Student: What is the target, and where does the binder sit?

Tutor: It is an AsnC family transcriptional regulator from Actinomycetes, possibly just one domain of it. An 84-residue minibinder sits against a helix and a neighbouring strand. Every structure and outcome we discuss is a computational prediction, and none comes from an experiment.

Student: The target sequence is: MLSIDRLDVEILRMLSADARTGVVELASTLGVSRNTVQSRVRRLEEAGLVTGYQPQFDLAQAGFPVQAFIALEINQVRLSAVVEQLAEIAQVIEVHATTGREDLLVRVATVTQAELQELIERVVAIPGVVHSVTTLCLTTPLPFRVIPLLDESTRDTGWGRSTPKP

The starting binder is: LSEELKELIRFIVGLLRVTDEVRFVIEEPKDEFSPEDAEEFVAELREAVKASGFGDWDVEVEDFHVTDDGYTVLEVRVRKRDRH

Co-folded model of the target and the binder:
Amino acid sequence: MLSIDRLDVEILRMLSADARTGVVELASTLGVSRNTVQSRVRRLEEAGLVTGYQPQFDLAQAGFPVQAFIALEINQVRLSAVVEQLAEIAQVIEVHATTGREDLLVRVATVTQAELQELIERVVAIPGVVHSVTTLCLTTPLPFRVIPLLDESTRDTGWGRSTPKP
Amino acid sequence: LSEELKELIRFIVGLLRVTDEVRFVIEEPKDEFSPEDAEEFVAELREAVKASGFGDWDVEVEDFHVTDDGYTVLEVRVRKRDRH
């Protein structure tokens, strides 16, 4: 498991805010050398903590305002087989294996309410699906974010050997 | 009852064709969605579900209150009953 410190989190914060931020700006803002920034970013990437870079999306602005979670109870088939079929559906944006009555929690986004109905029909037709619960996301008051979690987890770690000058 | 809420009712009823349970939460300023509006919404939802002809469904109010800062919160679950 990769051990990260305050400098790592500050680099990730800046890249989370704008992934196009270059090494020169990162180093200048954080008060460390460019070699330090490059080394830290490479380490985060090589360890698999940073898996890639992508733009952030507002799904409603992108034309997908209808959002829901679909909980699926699966019987007599492997969960992985159902997940493989879910992966073929573009409107499925995230799938979790869960505890409780239902086995999979499927996050979906569609253009229209009618498309959601059609999507659910397609999903529940997957072999092995025996029960479904649809939870409508009428709003998203707190969107996905990770930086506050990393910030809390490194509160006491310091900046390591590359501590910024006062 | 607003057109937005009537549309939501039609949307929920349409989902009963394809899912075993629908859940949702409405949280709005009480000046825009009063407790009386919430009661009317539930009543109209129950009538629409009954009129749908899709079988026996329960409309359950899981939570209904006004927050200290003036929001009406309504949480609803619509699910199939067991047949006898």

How do they meet?

Tutor: F11, L15 and V18 on the binder's first helix face the target helix that carries Q113 to E121. A loop, T19 and D20, leads into the binder's first strand, which pairs with the target strand around T134. Each trial alters the parent sequence, meaning the best design so far, and is compared with it.

Student: Binder T19 hydrogen-bonds to target S132 and T134, while D20 rests on H131 and bonds to S132. If we make T19W/D20E, do we lose affinity?

Tutor: Yes, predicted affinity falls sharply, and no reliable binding arrangement emerges. Tryptophan may be too bulky here and lacks threonine's hydroxyl, but the longer glutamate could also contribute.

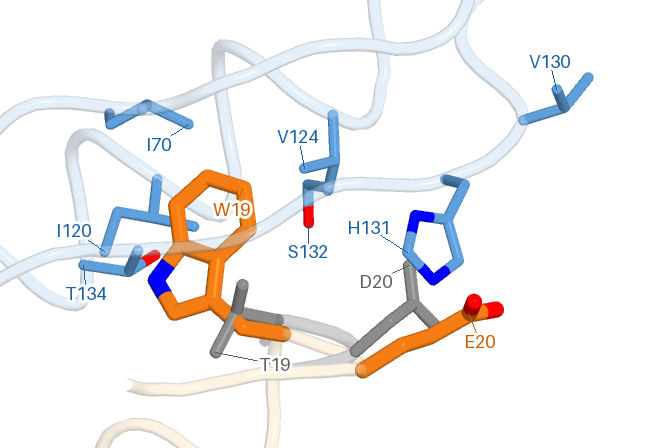
T19W/D20E is overlaid on the parent's pose near target H131, S132 and T134, with old side chains gray, new ones orange and target residues blue. The close-ups each come from a single predicted structure, whose polar contacts are dashed; the text follows the consensus of the predictions, so the two can differ.

Student: E28 in the binder's first strand and S52 in its second helix make no lasting target contact. Would E28R/S52G disrupt binding?

Tutor: No, it enhances predicted binding, and both replacements enter the parent sequence. Neither new residue engages the target, so contacts don't explain the gain, and neither can be credited alone.

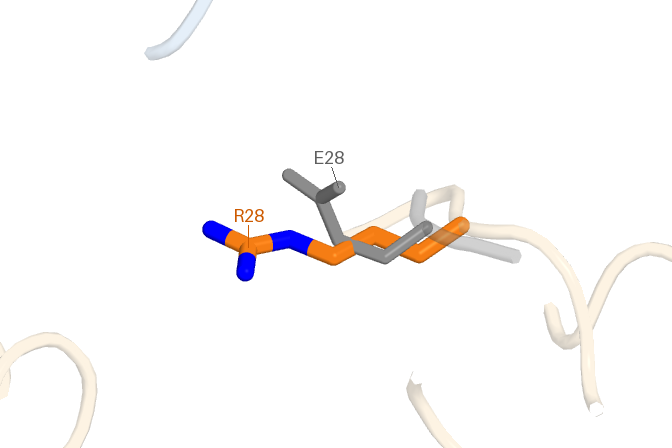
E28R is shown, with no target residue close enough to draw.

Student: F11, in the binder's first helix, lies against target Q113, L116 and L136. Does F11A reduce affinity?

Tutor: Yes, modelled affinity seems to decrease, so F11 stays. Alanine reaches only Q113. Binder V22 also loses target L136, although binder D20 gains a hydrogen bond to S132. The ring probably covers the two leucines in a way a methyl group cannot.

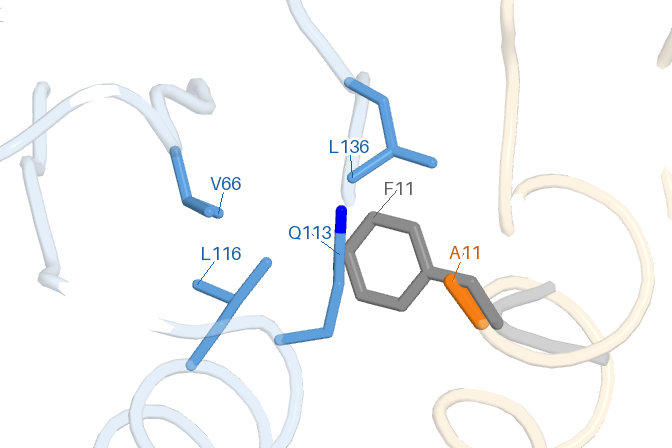
F11A is shown with target V66, Q113, L116 and L136.

Student: Binder T19 bonds to target S132 and T134, and F24 in the first strand leans on target L138. Does T19N/F24M improve binding, or is it a liability?

Tutor: It's predicted to be a serious liability, leaving the binder without a dependable placement. Asparagine is polar but may not reproduce threonine's bonding geometry, and flexible methionine may cover L138 less well than a ring. Their effects can't be separated.

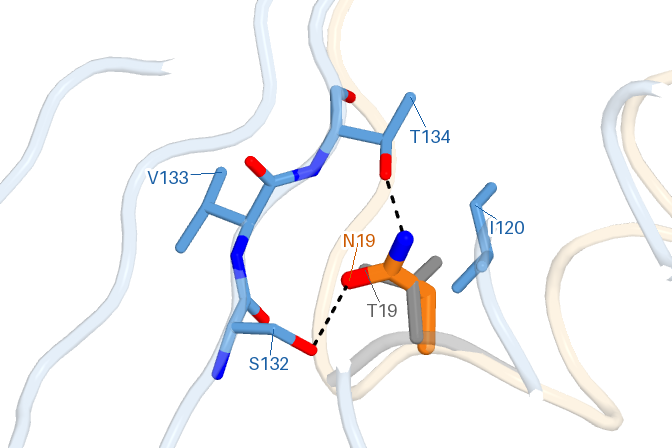
T19N is shown with target I120, S132, V133 and T134.

Student: Take binder F11, against target Q113, L116 and L136, together with T19, on S132 and T134. Does F11W/T19V compromise recognition?

Tutor: Yes, computed recognition is badly compromised, and new contacts can't be trusted. Valine has threonine's shape without its hydroxyl, which suggests that the hydrogen bonds matter, though the larger ring at position 11 might also crowd the interface.

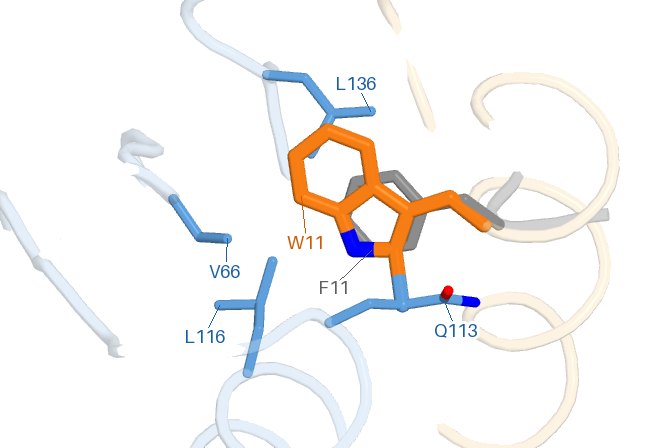
F11W is shown with target V66, Q113, L116 and L136.

Student: Besides bonding to target S132 and T134, binder T19 nestles against T134. If we make T19S alone, do we lose affinity?

Tutor: Yes, predicted affinity falls, so T19 stays. Serine keeps a hydrogen bond to T134 but loses the packing and the bonds to S132, and binder V22 loses target L136. A hydroxyl alone seems insufficient: threonine's methyl probably fills space and helps aim it.

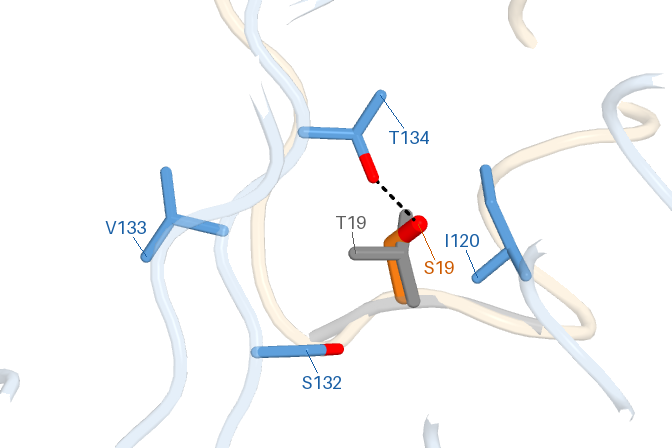
T19S is shown with target I120, S132, V133 and T134.

Student: D68 sits in a binder loop with no consistent target contact. Would D68E disrupt binding?

Tutor: No, modelled binding looks undisturbed. Glutamate keeps the charge and likewise has no steady partner on the target, which may be why little changes. The parent sequence retains D68.

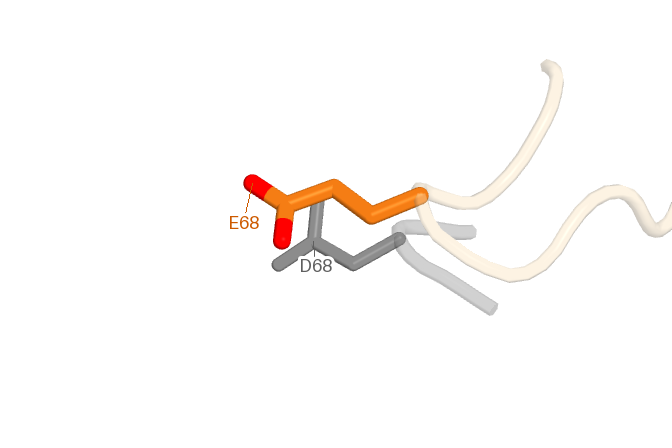
D68E is shown, with no target residue near enough to appear.

Student: In the binder's first strand, V22 presses on target L136 and V25 just grazes L138. Does V22S/V25I reduce affinity?

Tutor: Yes, predicted affinity seems to decrease greatly, with no convincing complex. Polar serine is probably a poor partner for L136, and it favors strands less than valine does. The isoleucine could share the blame.

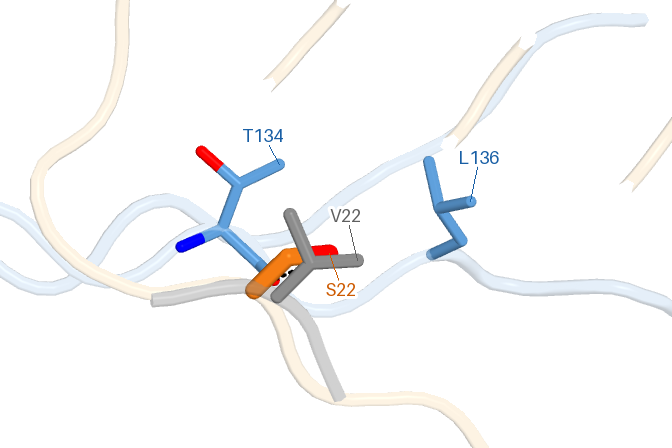
V22S is shown with target T134 and L136.

Student: R79, in the binder's third strand, has no stable contact with the target. Does R79P improve binding, or is it a liability?

Tutor: It improves predicted binding and joins the parent sequence. Proline makes no stable contact either, so the interface offers no explanation. Since proline often disturbs strands, this isn't a general recipe.

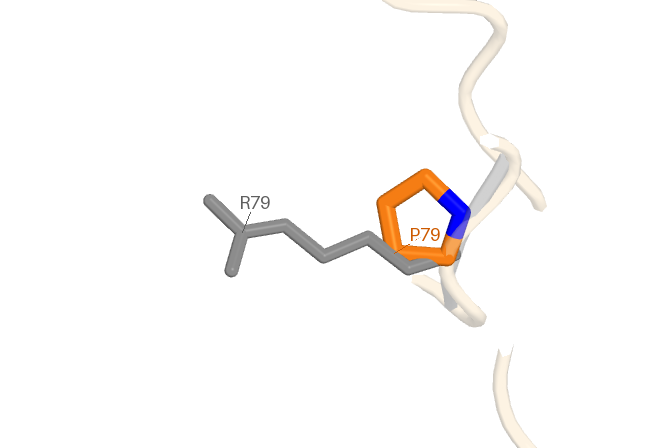
R79P is shown, with no target residue within drawing range.

Student: Binder R23, in the first strand, lies against target V133 and T135 and pairs its backbone with T134 and L136. Does R23Q compromise recognition?

Tutor: No, computed recognition is essentially unaffected. Glutamine keeps those contacts and adds a hydrogen bond to T135, while binder V18 loses touch with target E121. The backbone pairing, which either residue supplies, may matter more than the charge. The parent sequence keeps R23.

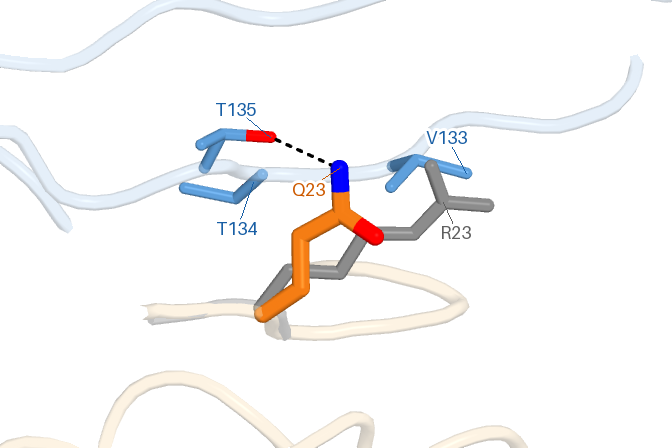
R23Q is shown with target V133, T134 and T135.

Student: Binder V18 ends the first helix against target Q117, I120 and E121, just before T19 meets S132 and T134. If we make V18I/T19L, do we lose affinity?

Tutor: Yes, expected affinity falls steeply, and the binder's position becomes uncertain. Leucine can't make threonine's side-chain hydrogen bonds, a likely cause given the earlier trials, but extra bulk at position 18 may add to it.

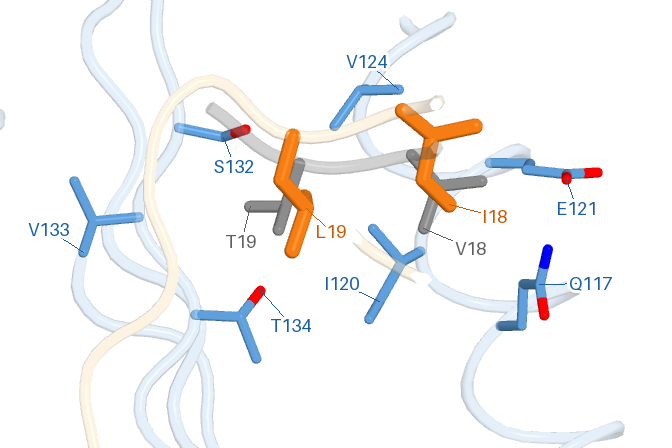
V18I/T19L is shown with target Q117, I120, E121, S132 and T134.

Student: G14, in the binder's first helix, only brushes target Q117 in the parent sequence. Would G14T disrupt binding?

Tutor: No, predicted binding looks about the same. Threonine also just skims Q117, so there seems to be room for a small side chain but little to gain. G14 stays.

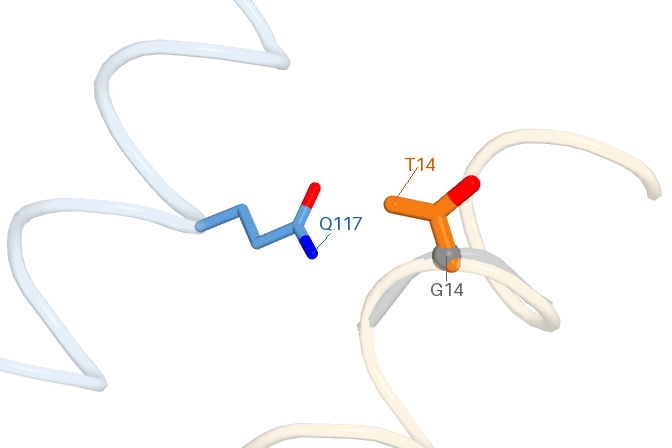
G14T is shown with target Q117.

Student: On that helix, binder L15 contacts target L116, Q117 and L136, while D20 in the loop meets H131 and S132. Does L15E/D20Y reduce affinity?

Tutor: Yes, modelled affinity seems to decrease drastically, and no credible arrangement remains. Burying a charge between two target leucines is probably costly, although tyrosine might also upset the loop.

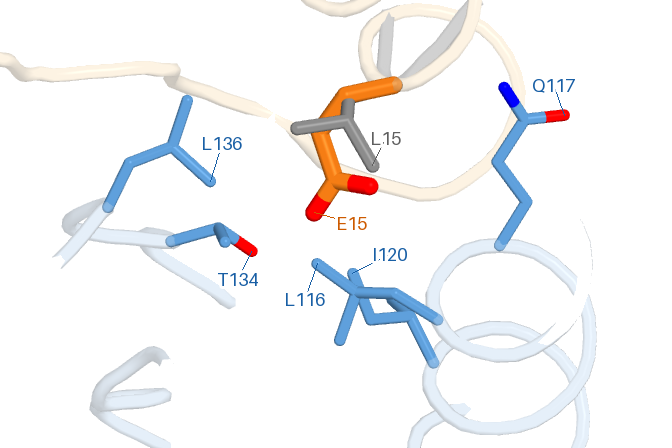
L15E is overlaid on the parent's pose near target L116, Q117, I120 and L136.

Student: Binder D20 touches target H131 and bonds to S132. E21 begins the first strand, resting on V133 and pairing its backbone with S132 and T134. Does D20S/E21D improve binding, or is it a liability?

Tutor: It's a major liability in the prediction, with no trustworthy contacts to inspect. Backbone bonds depend on local shape, and these shorter side chains may change how the loop enters the strand. Either replacement could be responsible.

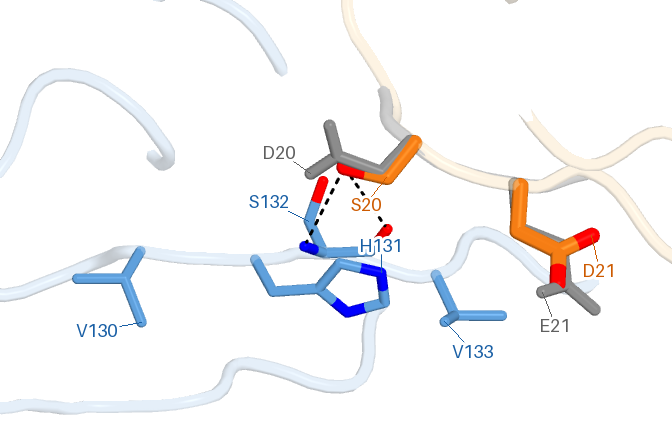
D20S/E21D is shown with target V130, H131, S132 and V133.

Student: Between them, binder L15 and V18 cover target L116, Q117, I120, E121 and L136. Does L15H/V18I compromise recognition?

Tutor: Yes, predicted recognition is severely compromised, and the binder finds no clear seat. Histidine, like glutamate, may be too polar for leucine's place. However, V18I also appears in another poor pair, and neither position is changed alone.

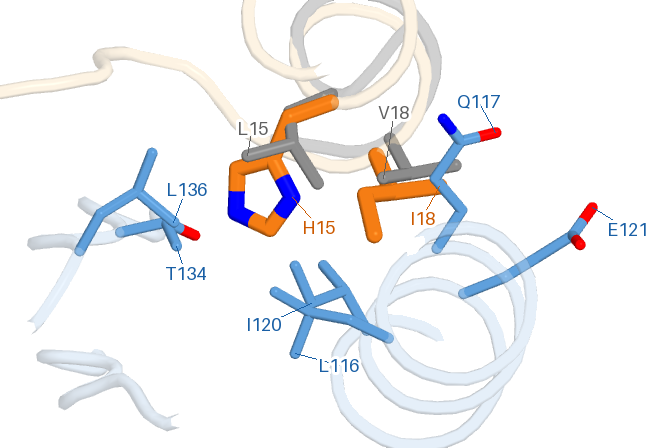
L15H/V18I is overlaid on the parent's pose near target L116, Q117, I120, E121 and L136.

Student: Y71, in the binder's third strand, makes no persistent target contact. If we make Y71R, do we lose affinity?

Tutor: No, we are predicted to gain it, and the parent sequence takes the replacement. Arginine doesn't hold on to the target either, so contacts leave this gain unexplained.

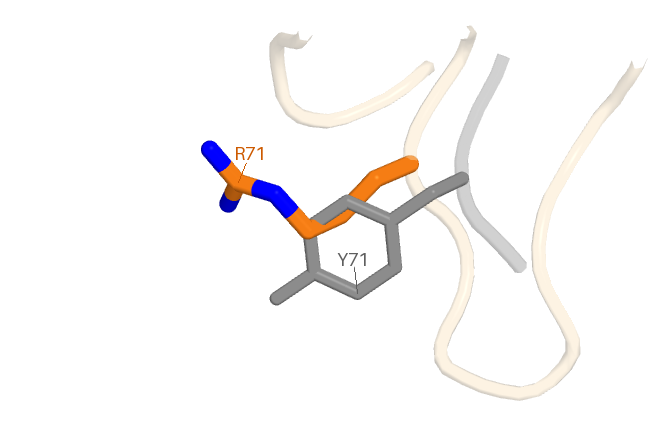
Y71R is shown, with no target residue close enough to include.

Student: Which design is best overall?

Tutor: The one carrying E28R/S52G/Y71R/R79P: LSEELKELIRFIVGLLRVTDEVRFVIERPKDEFSPEDAEEFVAELREAVKAGGFGDWDVEVEDFHVTDDGRTVLEVRVPKRDRH

It is predicted to bind far better than the start, with a confidently modelled interface. All the original interface residues remain, and binder L8 also rests against target L138.

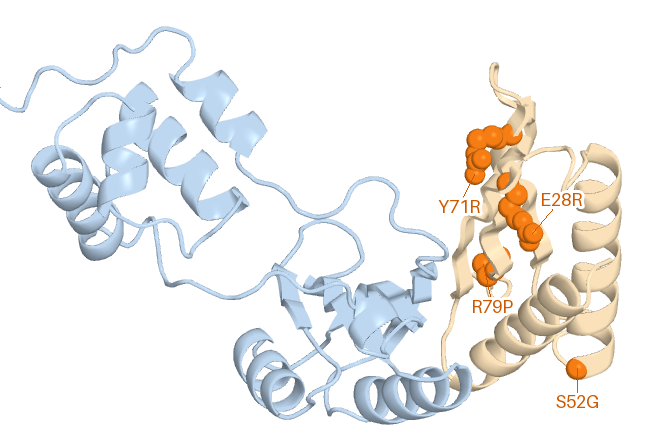
The final complex is shown with the target pale blue, the binder pale orange and the side chains changed by E28R/S52G/Y71R/R79P as orange spheres.

Student: So what does this target want from a binder?

Tutor: The predictions favor hydrophobic cover for target L116, I120, L136 and L138, beside backbone pairing along S132 to L136. The clearest preferences in the binder are phenylalanine over alanine at 11, and threonine, with both hydroxyl and methyl, at 19. Paired replacements suggest, less firmly, keeping nonpolar L15, V18, V22 and F24, along with D20 and E21 at the entrance to the strand. Position 23 accepts arginine or glutamine, and 14 accepts glycine or threonine.

They argue against stripping the ring from 11, replacing T19, or putting polar side chains against the target's leucines. They favor preserving this binding face and exploring positions outside it, where all the predicted gains arise.